Client: The target is Mammalian ependymin-related protein 1, from Mollusca: MKIVIIVLAMATVAWAQLPSPCITPLEMTFRANQYNHEDDIFNRYFIAYDAINKRQAIFEEENVIIPGRQFHEFLILNNENVMYDYNLKTKTCTKSIPRPWRNFAIPPNATFENEFSIGGPSEMVYAQEWSDRIPFRQREMWLGVFSLKDCYPIREVVIANSNITQTITTNFYDIVQGITNPDDFIPPTECLNAEWAKPSRYFY

The starting nanobody, numbered sequentially, is: QLQLVESGGGLVQAGGSMRLSCAASRNVFVDEVGWHRQAPGKQRELVAKIFFESPEYADSVKGRFTISRDNTKNTVYLQMNSLKVEDTAVYYCAADDLRHNKLYWGQGTQVTVSS

Predicted complex (target, then binder):
Amino acid sequence: MKIVIIVLAMATVAWAQLPSPCITPLEMTFRANQYNHEDDIFNRYFIAYDAINKRQAIFEEENVIIPGRQFHEFLILNNENVMYDYNLKTKTCTKSIPRPWRNFAIPPNATFENEFSIGGPSEMVYAQEWSDRIPFRQREMWLGVFSLKDCYPIREVVIANSNITQTITTNFYDIVQGITNPDDFIPPTECLNAEWAKPSRYFY
Amino acid sequence: QLQLVESGGGLVQAGGSMRLSCAASRNVFVDEVGWHRQAPGKQRELVAKIFFESPEYADSVKGRFTISRDNTKNTVYLQMNSLKVEDTAVYYCAADDLRHNKLYWGQGTQVTVSS
Repeated sequence: MKIVIIVLAMATVAWAQLPSPCITPLEMTFRANQYNHEDDIFNRYFIAYDAINKRQAIFEEENVIIPGRQFHEFLILNNENVMYDYNLKTKTCTKSIPRPWRNFAIPPNATFENEFSIGGPSEMVYAQEWSDRIPFRQREMWLGVFSLKDCYPIREVVIANSNITQTITTNFYDIVQGITNPDDFIPPTECLNAEWAKPSRYFY
Repeated sequence: QLQLVESGGGLVQAGGSMRLSCAASRNVFVDEVGWHRQAPGKQRELVAKIFFESPEYADSVKGRFTISRDNTKNTVYLQMNSLKVEDTAVYYCAADDLRHNKLYWGQGTQVTVSS
């Protein structure tokens, strides 16, 4: 008598697919604050982000918790292979080669961590949390929180490791869909004569 | 081109409050935006300005006036509390586009503080 092993092998187990990360916006304008944990530096930002044209205008209010704040524009134009670093008060400009363009997005292999609400019972936003958790890694290197419905950024943590010396927490707010001022992507006149220099910041 | 339109002025009793609004035709977060005032027979003077999140105030208004903004509406506000007769002036919104070295002015709004 042949055993019905084939019947057990024919039992269908539905192949469960892992959920995919939501798709973050390609064009947005927002404010952010950012804390560098190792250097104890708070910065505030206004950012125009345009992944369609691979460009970013980053307006920085540096180190807002002490007197003598500095104000910079970092204008990243990847299709032109240039980044400008412009001091808005001294009107001085340098240029450098930007990092390769990467969309601000949840990595496709990210791990879903949680779903929760932010705020109080009468004013809340539903959110989702993602990480780069993998087996056998000592700790996560990235954690992101996004709005549940529209996938707008809320918070991001980049965690220091043996190759990156700084842990950085970023909070996002005042998000507007799209580009509100296209002139933000036009370099200031002083940048026409910009010299090559190492940038004061890199942006990923 | 940047256009600035002030609103919210009028008549108020001393000790009262008033809020001025300056609506901009584009986002002005990265411009130096401020309020100036001109009383009859006097020179125009800075009252308050804001650049990013960094406000500055004239000494005569510190603790009474607050400058703020709503970036989603491209609007800058001046909240004026504990108003005095000497606060009577035409209040002008100004924006200094530092990236292009260009200064823009609104048409002004009258504030009158009666005793």

Consultant: All structures and binding effects here come from computation, not measurement.

Client: What does phenylalanine in place of Glu53 do in the binder's CDR2?

Consultant: That variant is inferior by the score. Glu53 forms a salt bridge with target Arg31, rests against target Arg44 and hydrogen-bonds through its backbone to target Glu61. Phenylalanine lies against both arginines but makes neither polar link. A large nonpolar ring may suit this charged patch poorly.

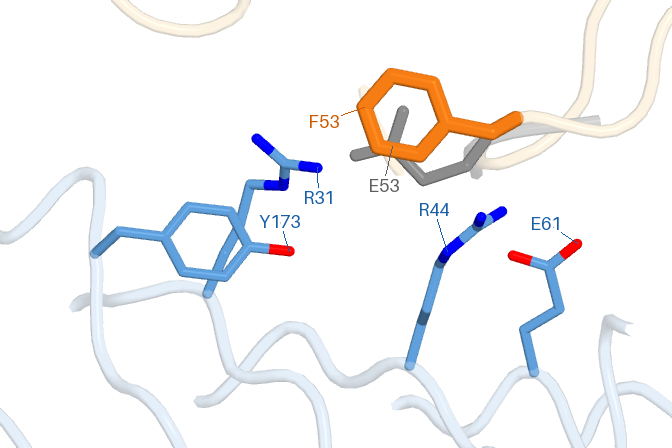
Phenylalanine in place of binder Glu53, with the old side chain gray, the new one orange, and target Arg31, Arg44 and Glu61 blue. In every panel, a dashed line is a polar contact in that particular model; the text counts only contacts that most of the models share.

Client: What about tyrosine in place of Val30 in CDR1, with aspartate in place of Leu98 in CDR3?

Consultant: By the score, the pair is inferior. Tyrosine keeps valine's packing against target Phe46 and Phe59 and adds hydrogen bonds to target Asn181 and Asp184. Aspartate trades a backbone hydrogen bond to target Lys91 for a salt bridge. Losses elsewhere, including binder Glu32's salt bridge to target Lys89, may outweigh these gains, but neither swap can be blamed alone.

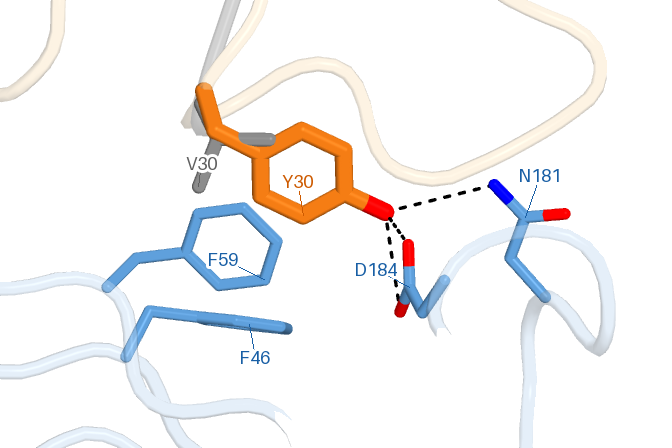
Tyrosine in place of binder Val30, with target Phe46, Phe59, Asn181 and Asp184.

Client: And histidine in place of Asn101 in CDR3?

Consultant: It is superior by the score and becomes the parent sequence. Asparagine hydrogen-bonds to target Lys91, whereas histidine sits against target Thr189 and hydrogen-bonds to target Glu190. Binder Arg99 and His100 also gain hydrogen bonds nearby, so the polar ring may help seat the whole loop.

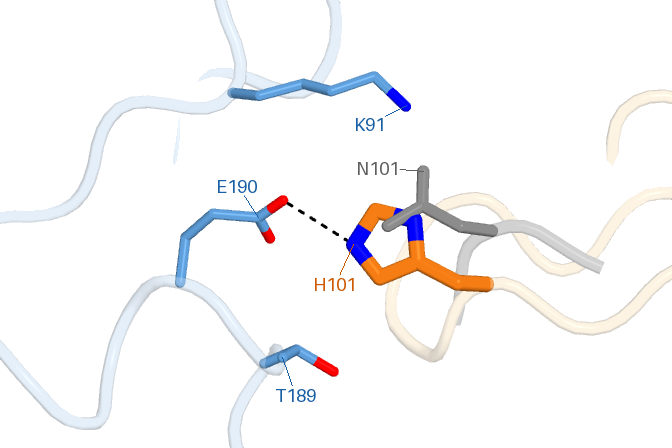
Histidine in place of binder Asn101, with target Lys91, Thr189 and Glu190.

Client: How does that loop fare with isoleucine in place of both Arg99 and His100?

Consultant: The variant is far inferior by the score. In the parent sequence, Arg99 forms a salt bridge with target Glu73, and both residues hydrogen-bond to the target backbone around Ile186. Isoleucine side chains can do neither, which may matter, but the variant has no reliably predicted placement to inspect.

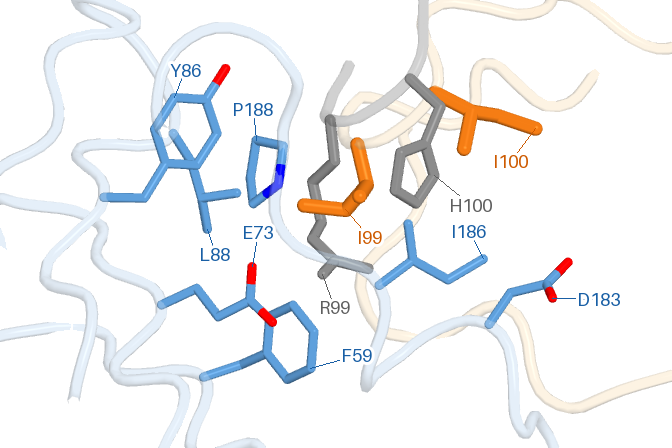
Isoleucine in place of binder Arg99 and His100, with target Glu73, Asp183, Ile186 and Pro188.

Client: What about asparagine in place of Phe52 in CDR2, plus methionine in place of Leu98?

Consultant: The score is about level, so the parent sequence stays. Phe52 packs against target Phe59, Glu60, Glu61, Phe71 and Leu88. Asparagine keeps the Phe71 contact and hydrogen-bonds to Glu61, perhaps offsetting the lost packing. Binder position 98 only grazes the target with either side chain.

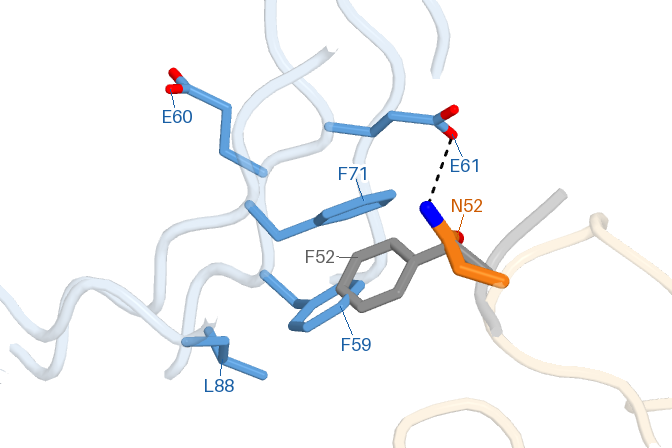
Asparagine in place of binder Phe52, with target Phe59, Glu61 and Phe71.

Client: And valine in place of Asn27 in CDR1?

Consultant: It roughly ties with the parent sequence and is not kept. Both residues lean on target Phe46, suggesting that this contact has no need of asparagine's amide.

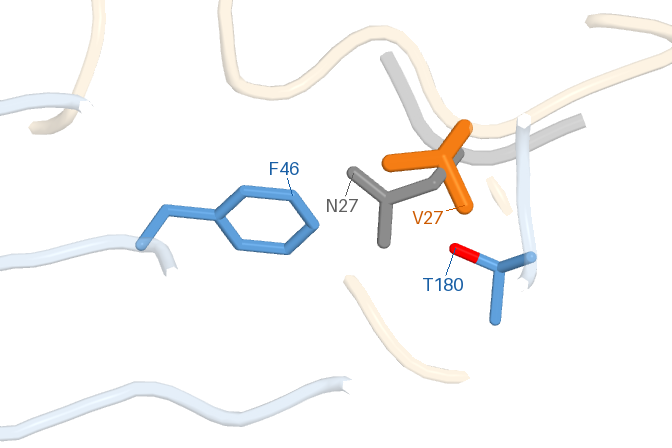
Valine in place of binder Asn27, with target Phe46 and Thr180.

Client: What happens with methionine in place of Phe29, in the same loop?

Consultant: The score hardly moves, and Phe29 stays. Methionine covers target Arg31 and Phe46 as the ring does, so a flexible hydrophobic side chain seems an adequate substitute.

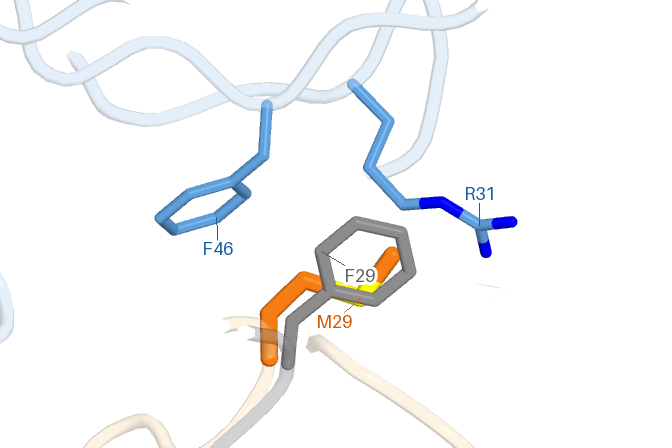
Methionine in place of binder Phe29, with target Arg31 and Phe46.

Client: Suppose the binder has threonine in place of Val30 and serine in place of Arg99?

Consultant: The result is about even, and neither swap is carried forward. Threonine, similar to valine in shape, still meets target Phe46 and Phe59. Serine reduces arginine's broad network to a hydrogen bond with target Glu73. That network may be dispensable, although the swaps could be offsetting each other.

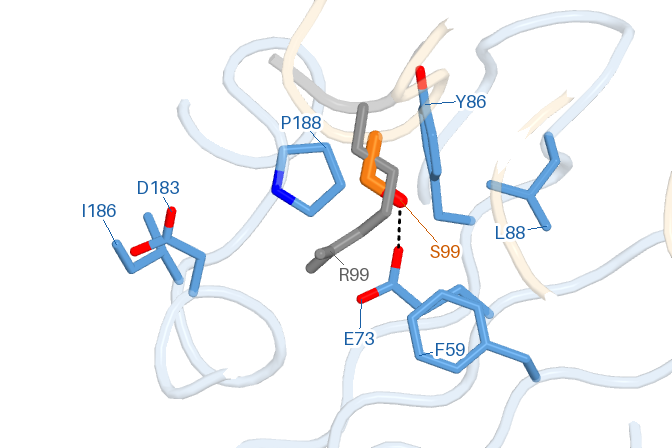
Serine in place of binder Arg99, with target Phe59, Glu73, Ile186 and Pro188.

Client: How about tyrosine in place of binder Phe29, with methionine in place of Phe52?

Consultant: Together they are superior by the score, and both enter the parent sequence. Tyrosine keeps the ring against target Arg31 and Phe46 and adds a hydrogen bond to that arginine. Methionine retains phenylalanine's contacts with target Phe59, Glu60, Glu61 and Phe71, losing Leu88. The hydroxyl, the more adaptable packing or both could be responsible.

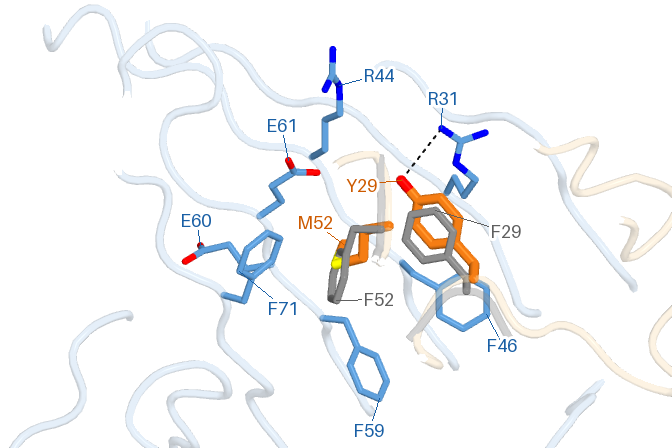
Tyrosine in place of binder Phe29 and methionine in place of Phe52, with target Arg31, Phe46, Phe59 and Phe71.

Client: What does glutamine in place of Arg26 do in CDR1?

Consultant: It makes the design inferior by the score. Arginine rests against target Asn181, which the shorter, neutral glutamine scarcely reaches. Lost reach is a plausible cause, though charge may also contribute.

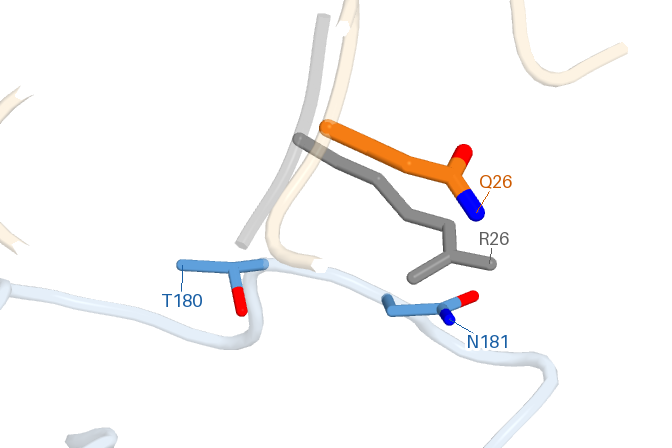
Glutamine in place of binder Arg26, with target Thr180 and Asn181.

Client: And histidine in place of binder Glu53?

Consultant: The score is essentially unchanged, so glutamate stays. Histidine still touches target Arg44 but loses the salt bridge to target Arg31 and the backbone bond to target Glu61. Phenylalanine loses those too, so its poorer showing may reflect its nonpolar character, although the parent sequences differ.

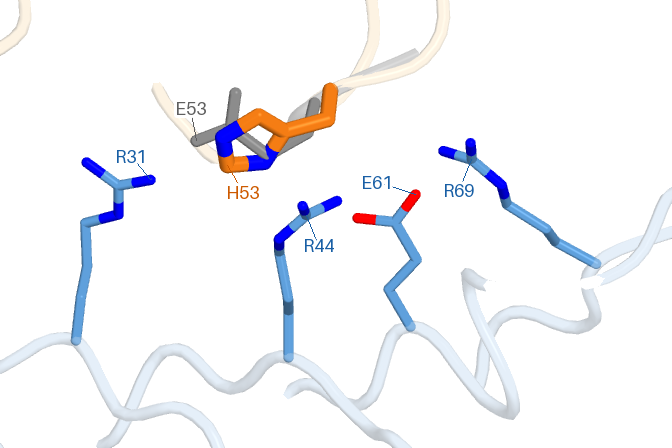
Histidine in place of binder Glu53, with target Arg31, Arg44 and Glu61.

Client: What about histidine in place of binder Met52?

Consultant: This swap is inferior by the score. Histidine keeps the contacts with target Phe59 and Phe71 but loses those with target Glu60 and Glu61, and binder Glu53 loses its backbone bond to the latter. Phenylalanine, asparagine and methionine all reach target Glu61, so that contact may be important.

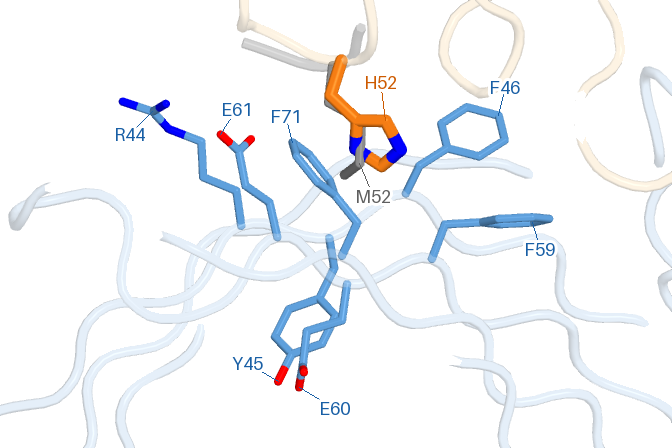
Histidine in place of binder Met52, with target Phe59, Glu60, Glu61 and Phe71.

Client: How does serine in place of binder Arg99 fare alone?

Consultant: Superior by the score, it joins the parent sequence. Here arginine lies against target Phe59, Glu73 and Pro188 without its earlier salt bridge. Serine hydrogen-bonds to Glu73, still touches Pro188 and keeps the backbone pairing with target Thr189. A small hydroxyl may satisfy the carboxylate without confining a long, flexible chain. The earlier tie involves Thr30 and a different parent sequence, either of which could mask a benefit.

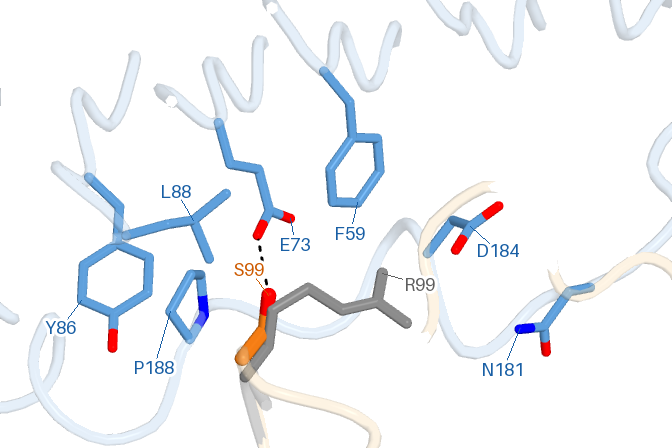
Serine in place of binder Arg99, with target Phe59, Glu73 and Pro188.

Client: And phenylalanine in place of Tyr29, with alanine in place of Val30, in CDR1?

Consultant: By the score, that variant is inferior. Both positions keep their partners among target Arg31, Phe46 and Phe59, and binder Glu53 even gains a salt bridge to target Arg44, so the contacts do not explain it. Tyr29 shows no hydrogen bond in this parent sequence. Alanine may fill the space less well, but the swaps are not separated.

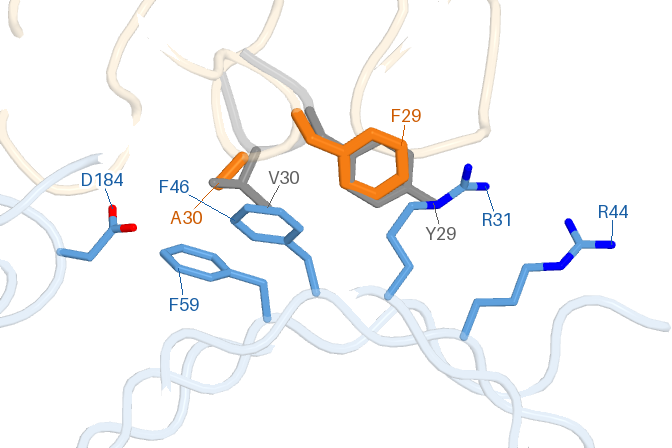
Phenylalanine in place of binder Tyr29 and alanine in place of Val30, with target Arg31, Phe46 and Phe59.

Client: What about valine in place of Pro55 in CDR2?

Consultant: It scores about the same, and proline stays. Neither residue makes lasting contact with the target. Binder Ser54 loses its hydrogen bond to target Glu61, apparently at little cost.

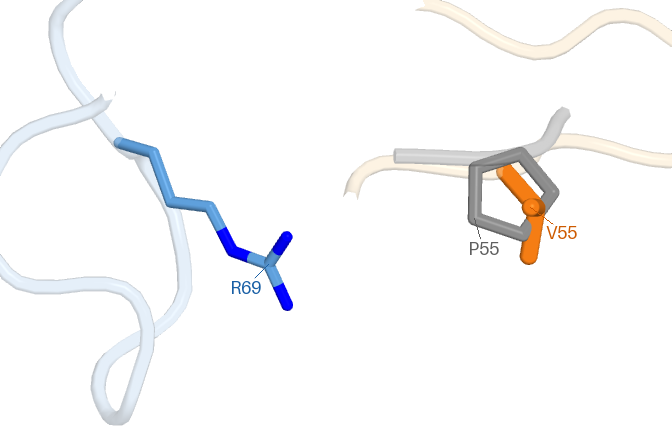
Valine in place of binder Pro55, with target Arg69.

Client: Which design ranks highest overall?

Consultant: The one carrying Tyr29, Met52, Ser99 and His101. It is far superior to the start by the score and has a confidently predicted interface: QLQLVESGGGLVQAGGSMRLSCAASRNVYVDEVGWHRQAPGKQRELVAKIFMESPEYADSVKGRFTISRDNTKNTVYLQMNSLKVEDTAVYYCAADDLSHHKLYWGQGTQVTVSS

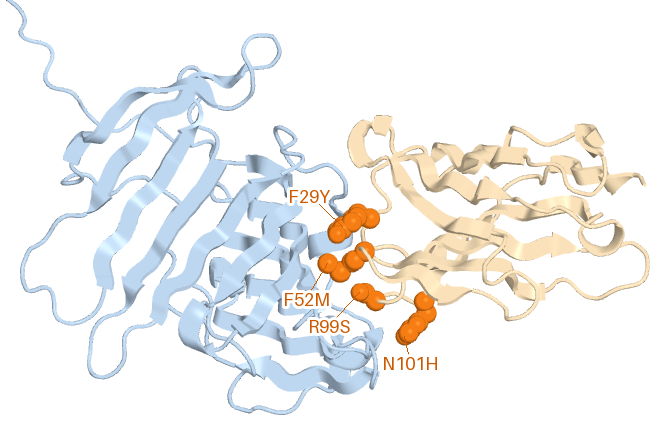
The final complex, with the target pale blue, the binder pale orange and side chains that differ from the start as orange spheres.

Client: What does this target want from a binder?

Consultant: The predictions favor hydrophobic cover over target Phe46, Phe59 and Phe71, supplied by binder Tyr29, Val30, Phe51 and Met52. Around it, they favor a long arginine at binder position 26 and a polar residue at 53, facing the target's arginines. In CDR3 they favor hydrogen bonding: a small serine at 99 for target Glu73, histidine at 100 for the target backbone at Ile186 and Pro187, and histidine at 101 for target Glu190.

On the binder, they disfavor glutamine at 26, histidine at 52, phenylalanine at 53 and, above all, isoleucines at both 99 and 100. A valine-sized residue looks safest at 30, though that evidence comes only from paired swaps.